Side-chain swaps in a nanobody designed against a Microcella Activator of Hsp90 ATPase 1 family protein

Target sequence: MGPQSSLTDMTDVSPSGFRSVRDIAATPERVWEVLTTPSAFATWFGTDDASIDQRDTVMFELAGAEANGCSLTLSQTGGGLDADGYAQAAAGWAGFVDVIERLAAG

Starting nanobody sequence: QVQLVESGGGLVQAGGSLRLSCAASGFTEDIFAMRWYRQAPGKEREWVAAITVEDGSTYYADSVKGRFTISRDNAKNTVYLQMNSLKPEDTAVYYCNVFVRSGGKMMGSYWGQGTQVTVSA

Predicted complex (target, then binder):
């Protein structure tokens, strides 16, 4: 069976924020290392769609999943944008999460 | 009450220097990284520089490499941006940003109000 991430991935968008969940084939500890590696964080997180509005909070949350995997929840909330703005933000952040997932796989 | 306060902006002639400061207070979480962004009139906000708190590593956008230096005071949650060899293209509002971490969470929503830098020809 090939890659299956699309079945467990989800994004909810509203006028007040978005919330995305990505299943990553790495342990929460490994994903945390990637997220907190200074050079990786500083280079892939540098766009204006990440919390331009001071009312918004961007949050990454990690939880263990099956097969020593990780469920990464990413949200941007606060209502500083609108629903279309949050949909665009979610799409932009998905690219950053792709980088995180690639690095965590080694 | 979380606060980020930028200061040190002003008017300077091309070729001149300015030093910006950003003081962070009221945080109960660990500050992971402190960063500078800027937004020029009619342009999107862009990343300028970053420093990671734990190891002090520094990173720069290509447009400022060699001219700007980010640093921080380990005894305070204060980050600095030394801007040398300023060009009119550096004219912008400069924003400080902080990313924090706590218990498997990382949040990057804290921004200052900005400080204006104007570089005249």

The site examined on this Activator of Hsp90 ATPase 1 family protein comprised helical residues from W32 to W44 together with W93, loop residues from F45 to D56, and a strand from T57 to L62. Nothing was measured in the laboratory: all structures and outcomes were computed. Numbering was sequential along each chain and followed no antibody scheme. Each mutant was made from, and compared with, the best design so far, called the template. The first template was the starting nanobody, which could not be placed reliably on the target.

1. For F32I in CDR1 with M107F in CDR3, weaker binding was computed. One swap removed an aromatic ring and the other added one, but neither template nor mutant had a dependable pose, so contacts could not explain the decline. Both swaps were discarded.

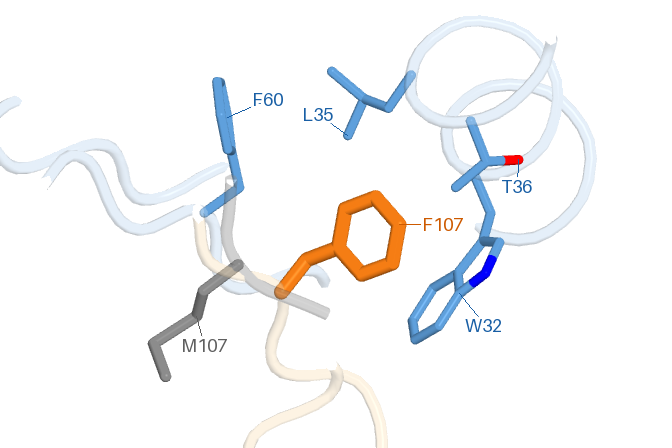
M107F near target W32, L35 and F60, with the old binder laid onto the new pose; the old side chain is gray, the new one orange and the target's residues blue. In every panel, a dashed line is a polar contact in that particular model; the text goes by what most predictions agree on, which may be fewer bonds.

2. G104I, in CDR3, was predicted to make the nanobody bind about as well as before. Replacing a flexible glycine with a branched hydrophobic residue left the binder's position unresolved, and the template stayed.

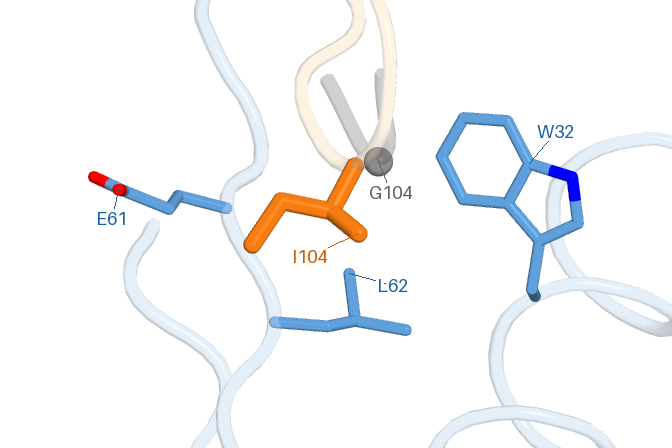
G104I with target W32, E61 and L62.

3. With S109L in CDR3, predicted binding improved over the template. A credible pose emerged, in which L109 formed a backbone hydrogen bond with target V58 and packed against target V58 and W93. Leucine offers nonpolar surface that serine lacks, and burying it plausibly anchored the loop beside the target strand. This mutant became the template.

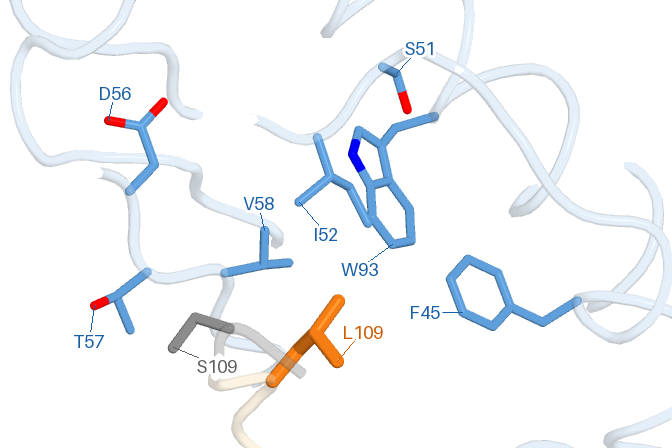
S109L among target residues including F45, V58 and W93.

4. The prediction for M106T with L109T, both in CDR3, was a loss in affinity. Binder M106 had rested against target E61, whereas threonine only grazed that region. T109 kept the backbone bond and packing with target V58 but lost target W93. Either shorter, more polar side chain could have been responsible, and neither was kept.

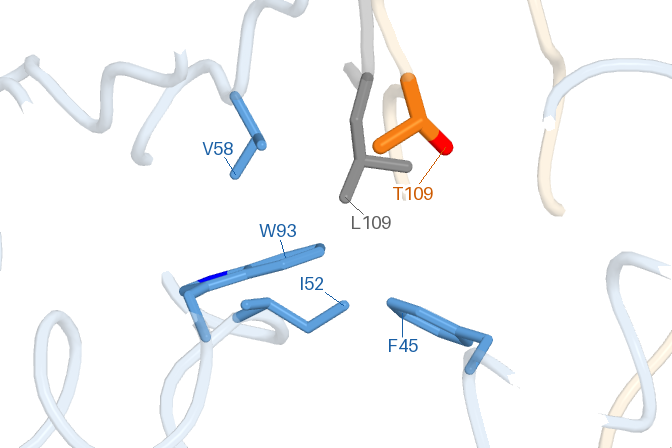
L109T with target F45, I52, V58 and W93.

5. Once G104Y was introduced into CDR3, the nanobody became a tighter binder in the model. The glycine had brushed target W32 and the tyrosine merely brushed target E29, so direct contacts did not explain the gain. Binder R45, in the framework, newly packed against target I52, suggesting an indirect effect on how the nanobody sat. The swap was carried forward.

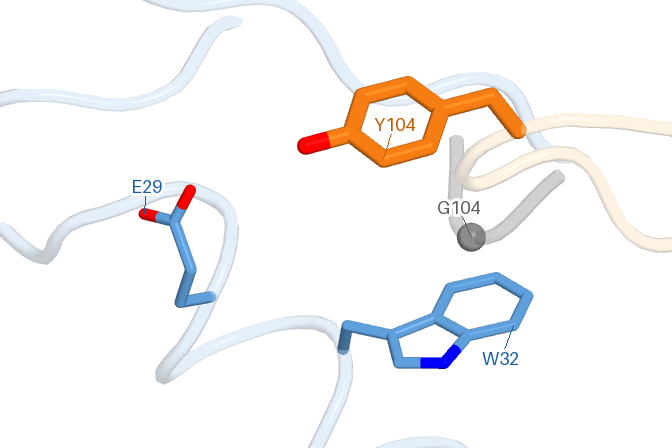
G104Y with target E29 and W32.

6. N97F and K105V, evaluated together in CDR3, gave a looser predicted binder than the template. F97 packed against target F45, which asparagine had scarcely reached. K105 had lain against target P28, E29, W32 and L62 and bonded to the L62 backbone; valine instead met target M59 and E61. Binder M107 also lost target W32 and L35. Disturbance of this loop may have outweighed the new aromatic contact, and the pair was dropped.

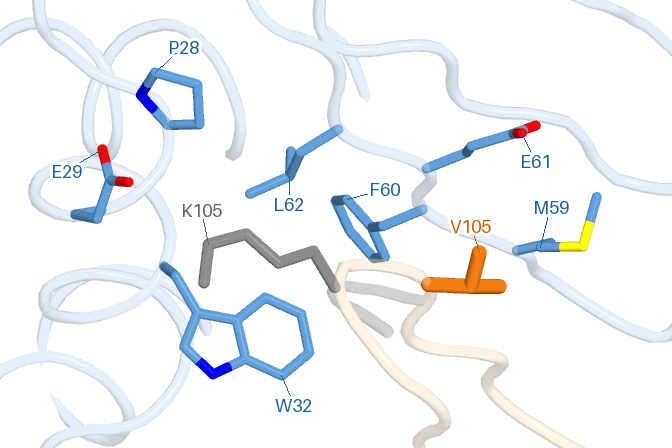
K105V with target residues including E29, W32, E61 and L62.

7. Weaker binding was computed for D55W in CDR2. Aspartate had packed against target P38, and tryptophan reached target T37 as well, but the pose shifted. Binder Y104 gained target P28, W32 and L62, while binder T52, F99 and K105 lost target P38, F41 and P28, respectively. The bulky ring seemed to displace the nanobody, and the template stayed.

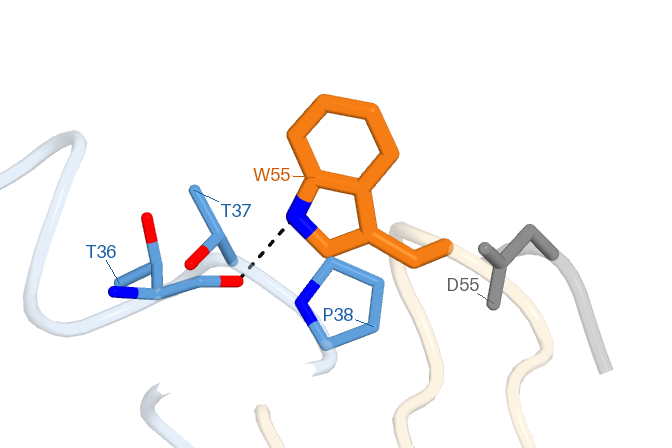
D55W with target T36, T37 and P38.

8. G108V with L109D, in CDR3, was predicted to make the nanobody bind worse. The backbone bond to target V58 passed from binder position 109 to V108, where glycine had made only glancing contact. Leucine had packed against target F45, V58 and W93, but aspartate met only target T57, and binder R35 lost its bond to the target F45 backbone. A carboxylate probably suited the nonpolar patch poorly, although the swaps were not separated. Neither was retained.

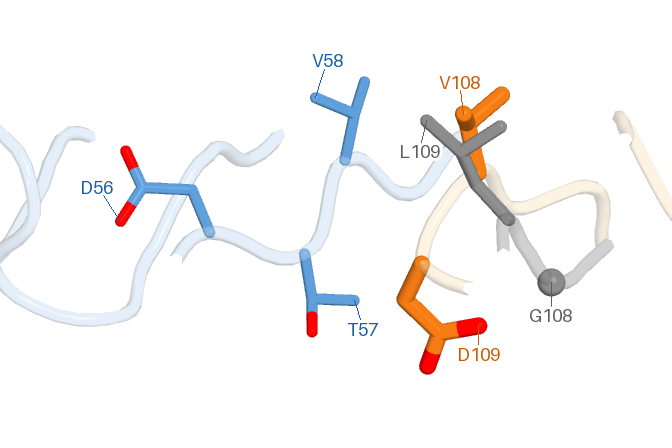
L109D and G108V with target D56, T57 and V58, the old binder laid onto the new pose.

9. With F99E and G108T in CDR3, predicted binding improved greatly over the template. F99 had packed against target F41 and F45, yet glutamate only skimmed target T36 and F41, and T108 lay lightly along target T57 to M59. The larger change was a shift in pose. Binder F32 and A33 lost target T36 and F41, and Y37 replaced R35 as the binder's link to the target F45 backbone. Binder E44 packed against target D49, and binder R45 formed a backbone bond with target D48. The gain presumably came from this closer engagement of the framework, and neither swap could be credited alone. Both entered the template.

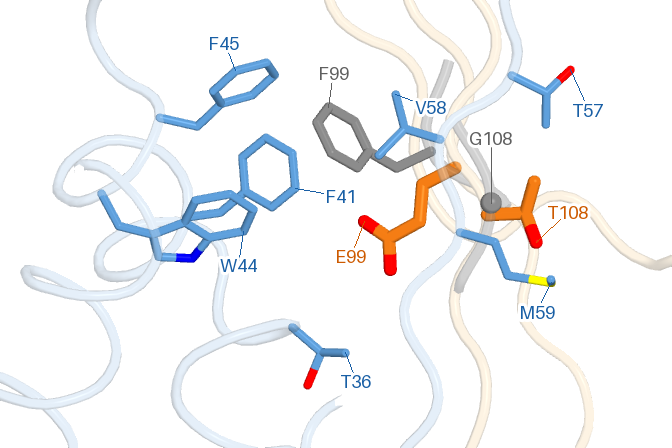
F99E and G108T with target residues including F41, F45 and V58.

10. The prediction for R35H in CDR1 was a large loss in affinity. Histidine packed against target F41 as arginine had, so the local contact did not explain it. However, binder E44 left target D49, and binder R45 lost its backbone bond to target D48. Arginine's reach or charge may have supported the framework's position. The swap was rejected.

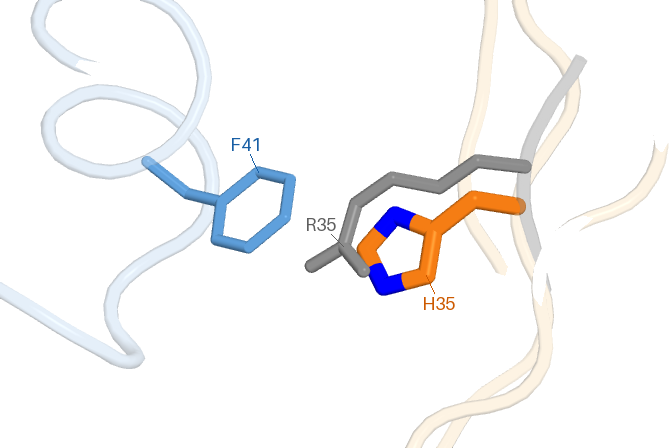
R35H with target F41.

11. Once M106E and M107L were introduced into CDR3, the modelled binder became far weaker. E106 retained contact with target M59 and E61 but placed a negative charge beside the latter. L107 kept methionine's contacts with target W32, L35 and F60 but lost target F41 and W44. Binder Y37 and R45 also lost their bonds to target F45 and D48. Repulsion, shorter reach or both could have been the cause, and the template stayed.

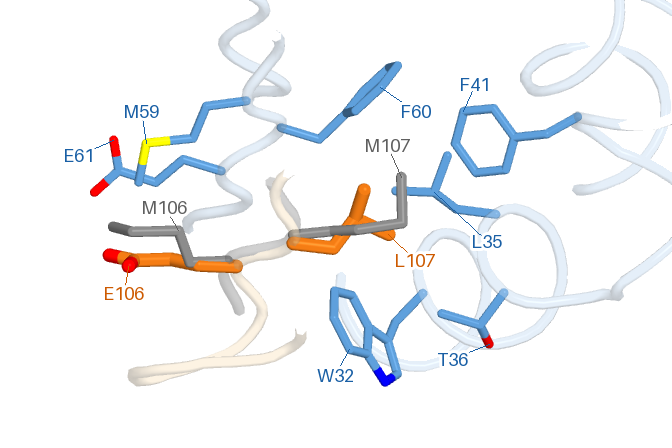
M107L and M106E with target residues including W32, F41, F60 and E61.

12. Y59M, in CDR2, gave about as tight a predicted binder as the template. Methionine preserved tyrosine's packing against target P38 and added target S39, while binder W111 exchanged target I52 for Q54. The aromatic ring appeared dispensable here, but the swap was not adopted.

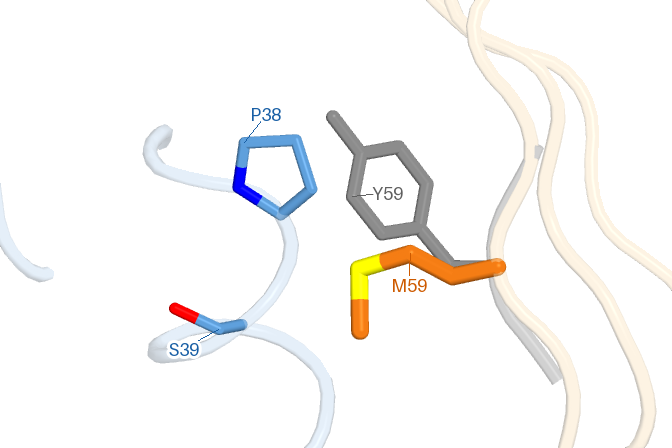
Y59M with target P38 and S39.

13. Far weaker binding was computed for M107F alone. Phenylalanine kept the backbone bond with target F60 and the packing against target W32, L35 and F60, but traded target F41 and W44 for T36. Binder Y37 lost its bond to target F45, and binder E44 left target D49. Slender, flexible methionine evidently fitted among these aromatic rings better than a rigid ring did, and it was retained.

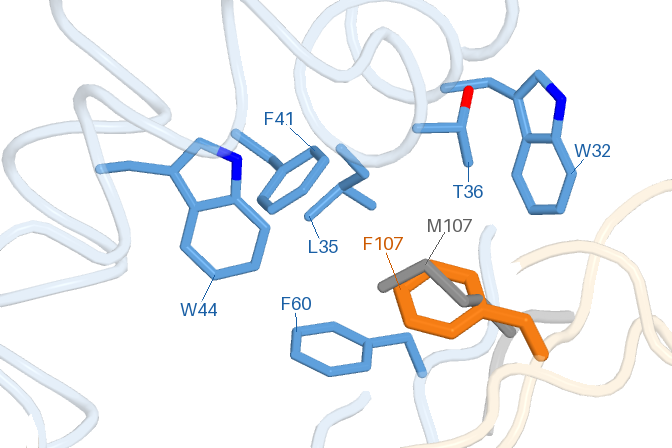
M107F with target residues including W32, F41, W44 and F60.

14. R35N was predicted to make the nanobody bind much worse. Asparagine still touched target F41, yet the bonds from binder Y37 and R45 to the target F45 and D48 backbones disappeared. As with histidine, a shorter, largely uncharged residue seemed unable to sustain the framework contacts. The template stayed.

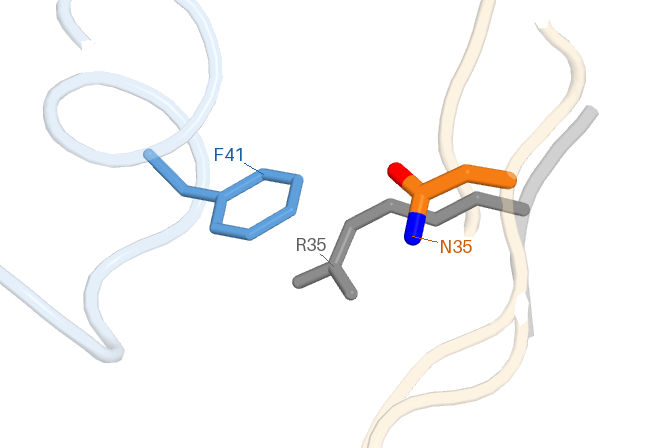
R35N with target F41.

15. With K105R and M107L, predicted binding deteriorated sharply. Arginine kept lysine's backbone bond with target L62 and added packing against target P28 and L62 and a salt bridge with target E29. Leucine again missed target F41 and W44, and the backbone bonds made by binder Y37 and R45 were lost. The new salt bridge did not rescue the pair, which was discarded.

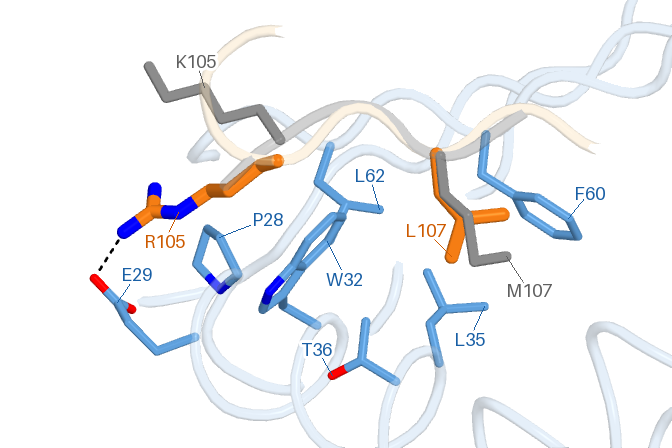
M107L and K105R with target residues including E29, W32, F60 and L62.

16. The prediction for K105R with M106E was a large loss in affinity. R105 again paired with target E29, while E106 brought like charge close to target E61. Binder Y37 lost its bond to target F45, and binder E44 left target D49. Repulsion was a plausible cause, but arginine could also have drawn the loop out of position. Neither swap was kept.

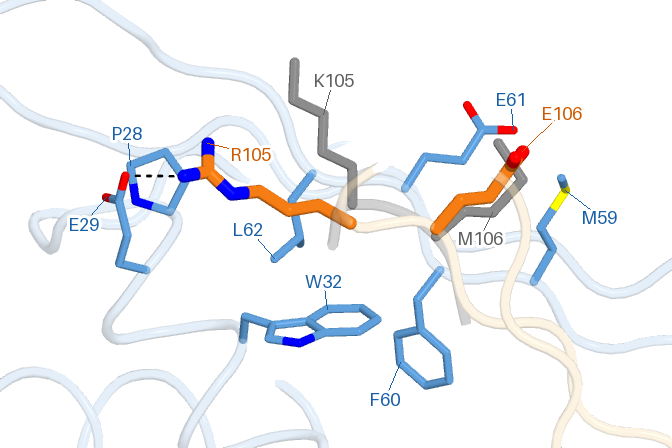
K105R and M106E with target residues including E29, E61 and L62.

17. Once R35M and L109G were introduced, the modelled binder became much weaker, and its pose shifted. M35 packed against target F45 instead of F41. Glycine gave up leucine's packing against target F41 and F60 and its backbone bond with target V58, only skirting target Q54 to T57. Binder R45 lost its salt bridge and backbone bond with target D48. Loss of the hydrophobic anchor, the positive charge or both may have been responsible, and the template stayed.

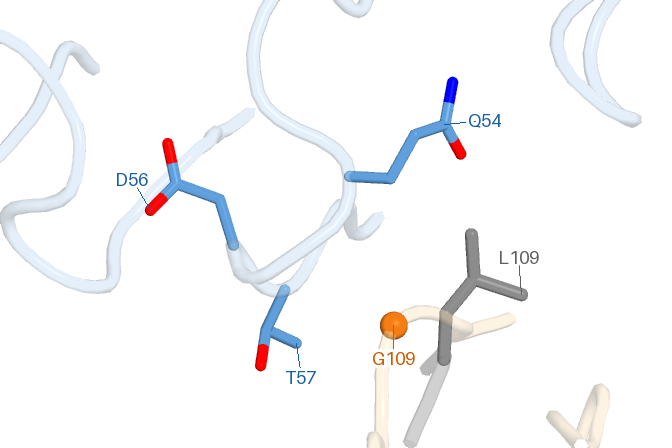
L109G with target Q54, D56 and T57, the old binder laid onto the new pose.

The best design overall was mutant 9, carrying F99E, G104Y, G108T and S109L. It had a confidently modelled interface and was predicted to bind far better than the starting nanobody.

Final nanobody sequence: QVQLVESGGGLVQAGGSLRLSCAASGFTEDIFAMRWYRQAPGKEREWVAAITVEDGSTYYADSVKGRFTISRDNAKNTVYLQMNSLKPEDTAVYYCNVEVRSGYKMMTLYWGQGTQVTVSA

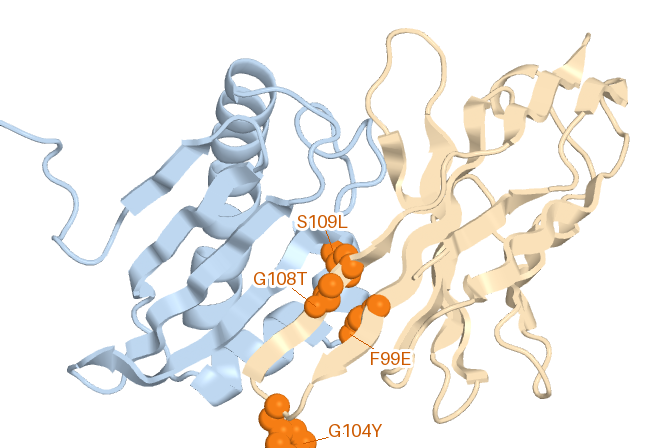
The final complex, with the target pale blue, the binder pale orange and the side chains that differ from the start as orange spheres.

The predictions favored a CDR3 running along the target strand, with binder K105, M107 and L109 bonded through their backbones to target L62, F60 and V58. Position 107 was best served by flexible methionine, packed among target W32, L35, F41, W44 and F60, and position 109 by hydrophobic leucine against target F41 and F60. Uncharged methionine suited position 106 beside target E61, and long, basic arginine suited position 35 against target F41. The framework supplied a second anchor: binder Y37 and W47 bonded to the target F45 and G46 backbones, and binder R45 paired with target D48. Binder position 59 accepted tyrosine or methionine.

The predictions disfavored phenylalanine at binder position 107, shorter residues at 35 and tryptophan at 55. On the weaker evidence of paired swaps, they also disfavored leucine at 107, an acid or threonine at 106, replacement of K105, and small or polar residues at 109. Added local contacts were not enough in any mutant that loosened the framework's predicted hold on the target loop.